Reshaping a minibinder against a Bifidobacterium toxin

The target is a toxin from an unclassified Bifidobacterium, and the sequence used here may be a single domain of it.

Target sequence: MFARRNYGGAGEPPPDEGIMWYNIKLFPLNSAMKHGVSKEDMCHVARHPRVIMTLREEPRKELYLGFDTVGRPLEVIVDDMPPGKAIIHAMPMRKKYVPYLRGGQQ

The site centers on a loop of the target made of Met81, Pro82 and Pro83, whose side chains offer a nonpolar surface. The acidic Asp79 and Asp80 precede this loop, with Arg56 and Pro59 nearby. A second stretch, from Lys25 to Ser31, supplies the hydrophobic Phe27 and Leu29 and the polar Asn30. The target's Lys39, Ala86 and Ile88 complete the site.

The binder has 86 residues and combines helices with strands.

Starting design: EEYEFILTRKQLERLIKRLAYILADPDYDDVLFTINAEKDGDDYKVKLELVAGIDLDELSPKEKKKFKKERKKQKKKIKKLLKKLD

Predicted complex (target, then binder):
Amino acid sequence: MFARRNYGGAGEPPPDEGIMWYNIKLFPLNSAMKHGVSKEDMCHVARHPRVIMTLREEPRKELYLGFDTVGRPLEVIVDDMPPGKAIIHAMPMRKKYVPYLRGGQQ
Amino acid sequence: EEYEFILTRKQLERLIKRLAYILADPDYDDVLFTINAEKDGDDYKVKLELVAGIDLDELSPKEKKKFKKERKKQKKKIKKLLKKLD
């Protein structure tokens, strides 16, 4: 599993044979709400991640690490769902992922 | 929401396979979609309608039953399309 930094938002359009991914939509799913994280807060982290780690390459599934609107650390799982991305999991960041935030410092 | 694409056969096959996986995944139990594809020369003009993030807890028992029935219908349609592309 490899981590990458993201300082500017949801990221660039995917490199592929078309333009259908330019406006990547986020779809917060019902399954992502089971740990009490609001759709607003999970979308905030998905749009402003500090660290993105790849969980699966094909289809692309990623772990986004960041902070909600009041500074609480969250982990959010983002999965490929044409024509955009689904948020399928959101919860308070588990301690094992906290060290990755140090590597994402600007 | 409805989306339109021009896809190659390989891109369409990839899309259909992804949608089949999504419908089989319990994490996506609140997702419905419809896909229609027509040939456009060597490519395909594809319409995808997607409804996601439905609050299932806000639905009446009758509405939940209708949603699940429609989802099963979409699963069968997608599997048939996948077989035709193979």

At the outset, the binder's first helix lays Leu15, Arg18 and Ile22 along the target's Asp79 to Pro82. A binder loop carrying Asp27, Tyr28 and Asp30 meets the target's Leu29 to Ser31, while the binder's third strand brings Leu48, Leu50 and Ala52 against the target's Pro82, Met81 and Phe27.

All structures, and every gain or loss in binding, are computed predictions that no measurement has confirmed. Each design is made from, and compared with, the best one so far, called the template. Swaps always refer to binder residues.

1. Leu15Trp, in the first helix, ranks higher than the starting design. Leucine rests against the target's Pro82 alone, whereas tryptophan spans both Pro82 and Pro83. Proline rings stack well on aromatic faces, so the broad indole probably suits this loop better. The binder's Leu48 also gains contact with Pro83, although Asp27 loses a backbone hydrogen bond to the target's Ser31 and Val31 leaves the target's Leu29. This design becomes the template.

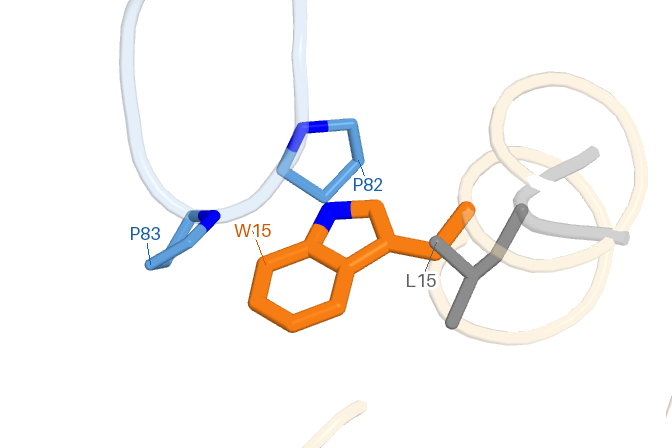
Leu15Trp beside the target's Pro82 and Pro83, with the old side chain in gray, the new one in orange and target residues in blue. Each close-up shows one of several predicted models, with close polar atoms joined by dashes; a bond that most other predictions lack is treated as absent in the text.

2. With Leu48Glu, in the third strand, predicted binding is much weaker. Leucine sits against the target's Pro83, but glutamate only grazes Pro82 and Pro83. The likely cost is twofold: nonpolar packing is lost, and a charge arrives beside rings that cannot donate a hydrogen bond to it. Renewed contact between the binder's Val31 and the target's Leu29 does not compensate, and Leu48 stays.

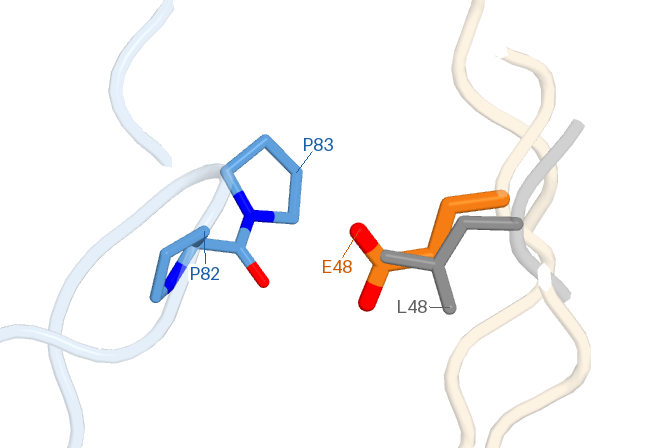
Leu48Glu with the target's Pro82 and Pro83.

3. Tyr21Gln, in the first helix, scores above the template. The tyrosine has no lasting contact with the target, and the glutamine merely brushes the target's Pro59, so the contacts do not explain the gain. Glutamine is generally comfortable in a helix, which may contribute. The swap is carried forward alongside Trp15.

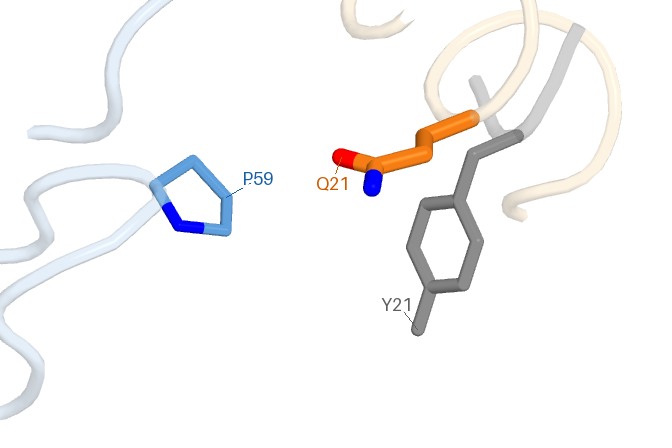
Ty21Gln and the target's Pro59.

4. Ile22Val, in the same helix, ranks about level with the template. Both side chains lie against the target's Met81, suggesting that a slightly shorter hydrophobic group can do the same job. Elsewhere, the binder's Leu48 gains the target's Pro82, while its Glu1 loses a salt bridge to Lys25, its Asp27 leaves Ser31 and its Tyr28 leaves Ile88. With no net advantage, the template keeps isoleucine.

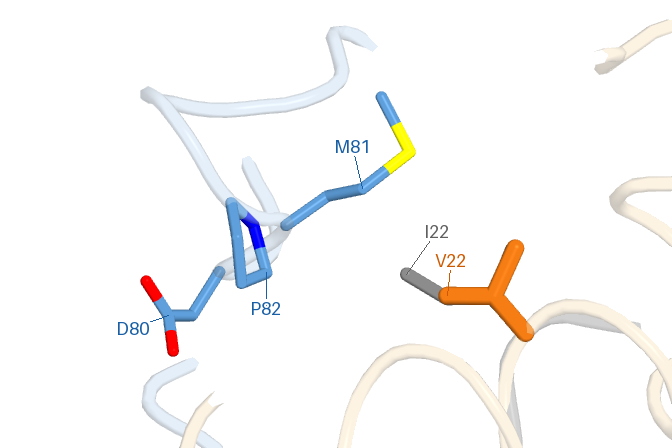
Ile22Val near the target's Asp80, Met81 and Pro82.

5. Arg18His, also in the first helix, is predicted to bind far worse. Arginine packs against the target's Pro59 and Pro82, hydrogen-bonds to the backbone of Asp80 and forms a salt bridge with Asp79. Histidine preserves that packing and the hydrogen bond, but the salt bridge disappears. Being shorter and mostly uncharged, it is a poor partner for the carboxylate. The ion pair therefore seems to matter greatly, enough to outweigh the arginine's closeness to the target's positive Arg56. Arg18 is retained.

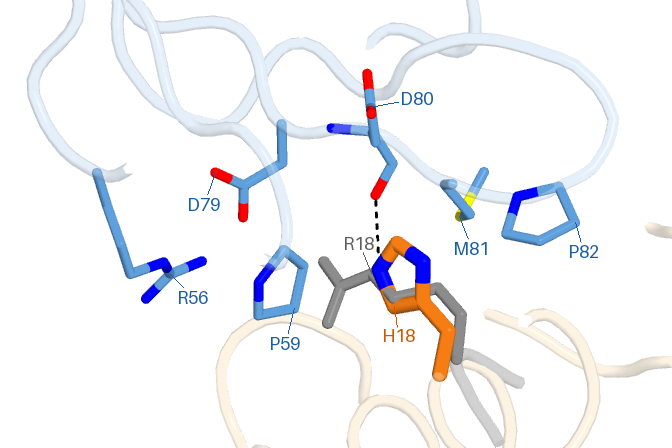
Arg18His among the target's Arg56, Pro59, Asp79, Asp80, Met81 and Pro82.

6. The combination Ile22Gln/Asp30Ser/Asp55Gly scores far below the template. In the helix, Gln22 still meets the target's Met81 and adds a hydrogen bond to the backbone of Asp80. In the loop, the binder's Asp30 had packed against the target's Leu29 and Asn30 and hydrogen-bonded to the Asn30 backbone, whereas serine hardly reaches Asn30. Position 55, in a later loop, only skims that residue before and after. The binder's Ile54 also loses its backbone hydrogen bond to Asn30, and its Tyr3 and Leu19 leave the target's Phe27 and Pro82. Weakened loop contacts are a plausible cause, but the three swaps cannot be separated here. None is kept.

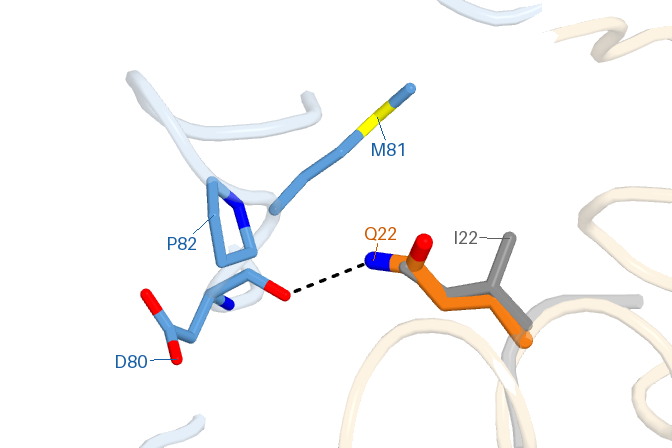
Ile22Gln beside the target's Asp80, Met81 and Pro82.

7. Asp30Asn on its own ranks lower. Asparagine is nearly the same size as aspartate, yet it only grazes the target's Leu29, Asn30 and Ser31, and the hydrogen bond to the target's backbone is gone. The binder's Ile54 again loses its bond to the target's Asn30, and Asp27 slips off Ser31. A carboxylate is a stronger hydrogen-bond acceptor than an amide, which may be why aspartate holds this loop in place. The template keeps Asp30.

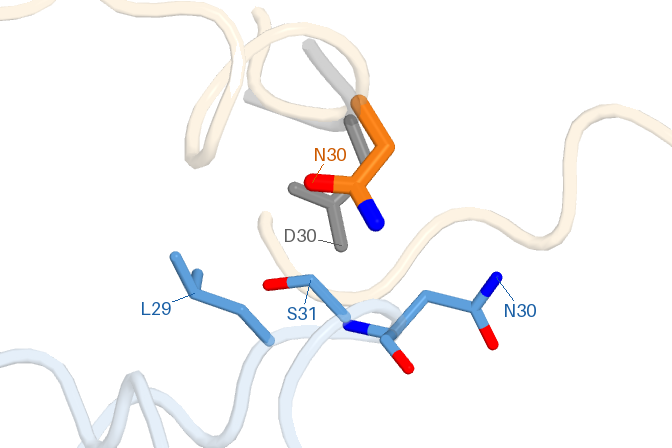
Asp30Asn facing the target's Leu29, Asn30 and Ser31.

8. Predicted binding is weaker with Gly53Leu, in the loop after the third strand. Glycine lies lightly against the target's Pro28, Leu29, Asn30 and Lys39, and leucine makes firmer contact with Pro28 and Leu29. However, the binder's Tyr3, Leu19 and Asp27 lose their respective contacts with the target's Pro83, Pro82 and Ser31. The added bulk may nudge the binder out of position, trading a local gain for losses across the interface. Glycine stays.

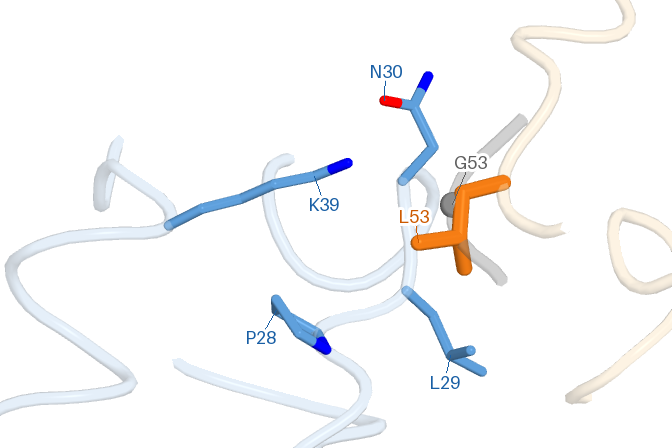
Gly53Leu with the target's Pro28, Leu29, Asn30 and Lys39.

9. Leu7Ile/Arg18Pro/Gly53Leu ranks far lower. No reliable binding arrangement emerges, so new contacts cannot be described. Leu7, in the first strand, has no steady contact in the template, and Gly53Leu is already unfavorable alone. Proline at position 18 cannot form the salt bridge to the target's Asp79 and tends to break helices. It is the likeliest main cause, though this design does not isolate it. The template is unchanged.

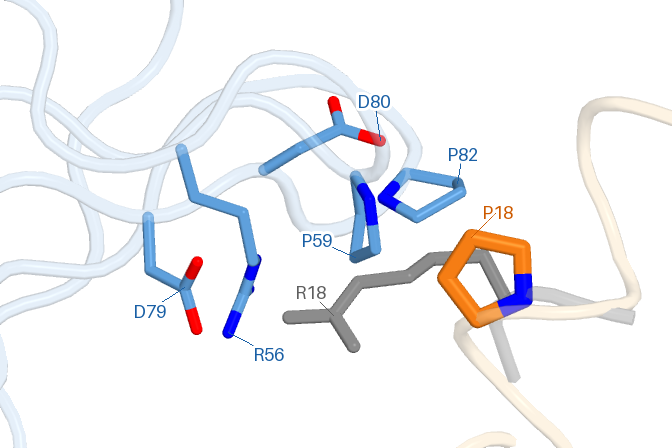
Arg18Pro, with the variant laid onto the earlier design's pose, near the target's Arg56, Pro59, Asp79, Asp80 and Pro82.

10. Leu48Ala is predicted to bind worse. Alanine gives up the leucine's contact with the target's Pro83, and the binder's Leu19 loses Pro82, although its Gly53 gains a backbone hydrogen bond to the target's Lys39. The penalty is smaller than with glutamate in design 2. Together the two swaps suggest that removing hydrophobic bulk here is costly and that introducing a negative charge costs more. Leucine remains.

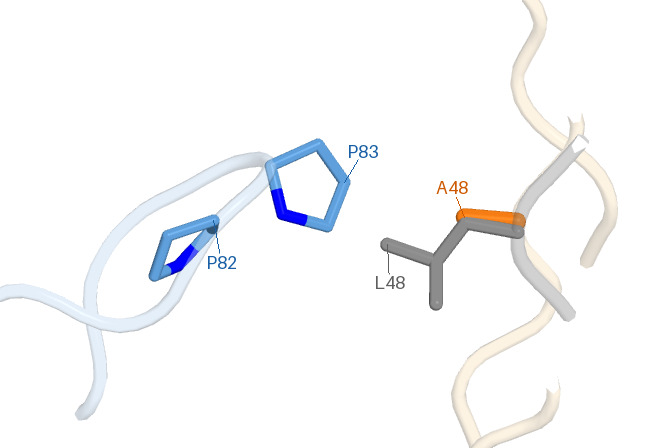
Leu48Ala beside the target's Pro82 and Pro83.

11. Asp55Ala leaves predicted binding essentially unchanged. Either side chain just brushes the target's Asn30, so this loop carboxylate appears dispensable, unlike the one at binder position 30. The binder's Asp27 and Tyr28 lose contact with the target's Ser31 and Ile88 at no evident cost. The swap is not adopted.

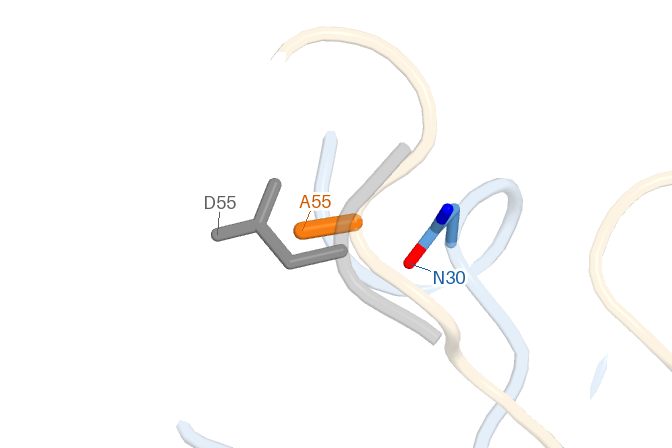
Asp55Ala and the target's Asn30.

12. Glu1Arg/Ile6Leu/Leu50Phe scores below the template. In the first strand, arginine forfeits the glutamate's salt bridge to the target's Lys25, while position 6 makes no steady contact with either side chain. In the third strand, Phe50 keeps the leucine's contacts with the target's Phe27 and Met81 and adds Pro83, but the binder's Tyr3 loses Phe27. Either the charge reversal or crowding by the new ring could be responsible, and all three swaps are dropped.

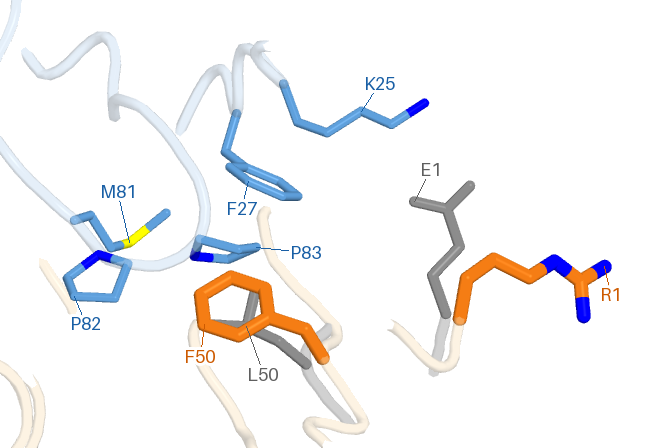
Leu50Phe and Glu1Arg with the target's Lys25, Phe27, Met81, Pro82 and Pro83.

13. Asp27Gln/Phe33Met/Leu50Val is predicted to bind better. The loop aspartate only rested against the target's Ser31, whereas the longer glutamine hydrogen-bonds to it and reaches Ile88, which the binder's Tyr28 now leaves. In the second strand, Met33 meets the target's Met81, where phenylalanine had no steady contact. Val50 keeps the target's Phe27 but gives up Met81, and Leu48 gains Pro82. The smaller valine may make room for the flexible methionine, although no single swap can be credited. All three enter the template.

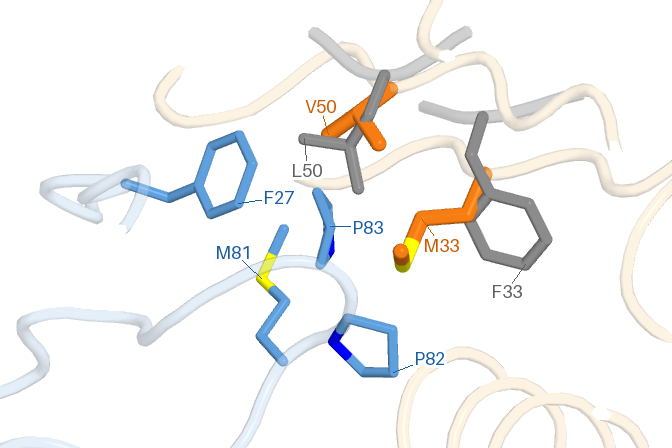
Leu50Val and Phe33Met near the target's Phe27, Met81, Pro82 and Pro83.

14. Ile16Val, in the first helix, scores about the same as the new template. Neither residue makes lasting contact with the target, so removing a methyl group here probably leaves the interface undisturbed. Isoleucine is retained.

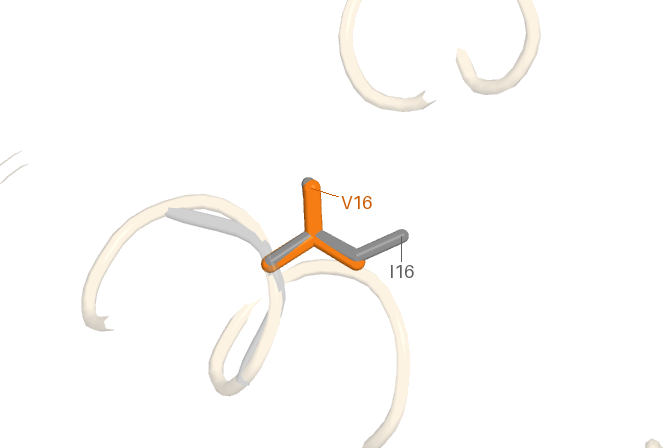
Ile16Val, with no target residue close enough to be drawn.

15. For Gln11His/Gln27Trp/Asp30Met, predicted binding is much weaker. The binder adopts a different pose, in which His11 of the first helix, previously a glutamine without steady contact, grazes the target's Glu58 and Pro59. Trp27 lies against the target's Pro28, Lys39 and Glu40, in place of the glutamine's contacts with Ser31 and Ile88. Met30 loses the aspartate's packing and its hydrogen bond to the target's backbone. Replacing both polar loop residues may remove what orients the binder, in keeping with design 7, but the individual effects are unknown. The template stands.

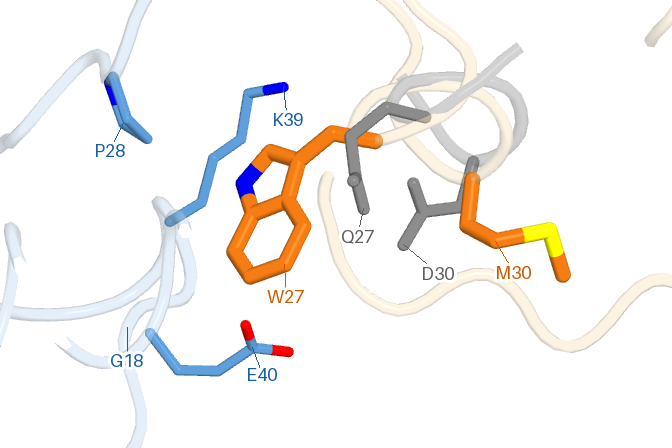
Gln27Trp and Asp30Met, with the old binder laid onto the new pose, near the target's Gly18, Pro28, Lys39 and Glu40.

16. Phe67Leu, in the second helix, ranks neither higher nor lower to any clear degree. Neither side chain engages the target steadily, and the exchange preserves the position's hydrophobic character. It is not carried forward.

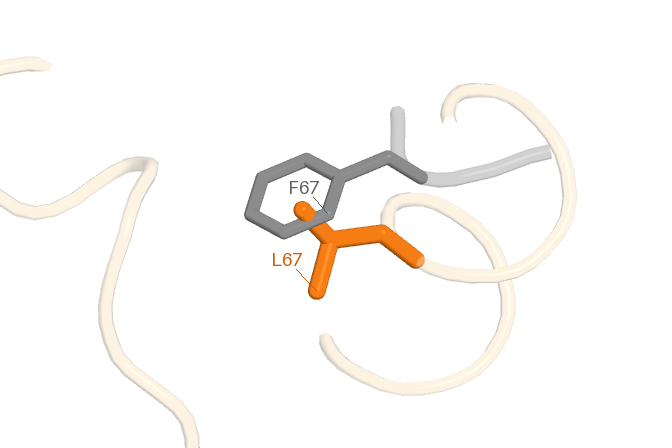
Phe67Leu, with no target residue near enough to be shown.

The best design overall is design 13, which carries Leu15Trp/Tyr21Gln/Asp27Gln/Phe33Met/Leu50Val. It ranks far higher than the starting design, and its interface is predicted with confidence.

Final design: EEYEFILTRKQLERWIKRLAQILADPQYDDVLMTINAEKDGDDYKVKLEVVAGIDLDELSPKEKKKFKKERKKQKKKIKKLLKKLD

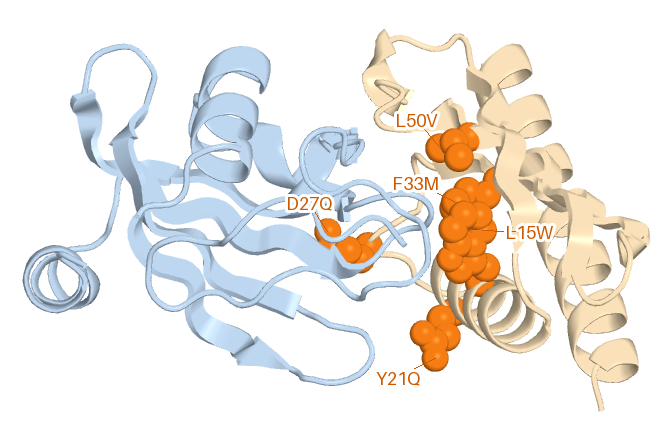
The whole final complex, with the target in pale blue, the binder in pale orange and side chains that differ from the start as orange spheres.

Against this target, the predictions favor a hydrophobic cover for its Met81, Pro82 and Pro83. A broad aromatic at binder position 15 and a leucine at 48 suit the prolines, while Ile22, Val31 and Met33 surround the methionine, with valine serving about equally at 22. The binder's Tyr3, Val50 and Ala52 cover the target's Phe27.

Around this patch, the predictions favor specific polar partners. Arginine at binder position 18 pairs with the target's Asp79 and, in the final design, with Asp80, which the binder's Arg14 also engages. Aspartate at binder position 30 hydrogen-bonds to the backbone of the target's Asn30, and the binder's Tyr28, never varied, bonds to Asp79. Glutamine is favored at 21, for unclear reasons, and at 27 as part of a combination.

The predictions argue against a small or acidic residue at binder position 48, loss of the long positive side chain at 18, loss of the carboxylate at 30 and added bulk at 53. Extra contact at one spot is expected to help only when the rest of the interface can stay in place.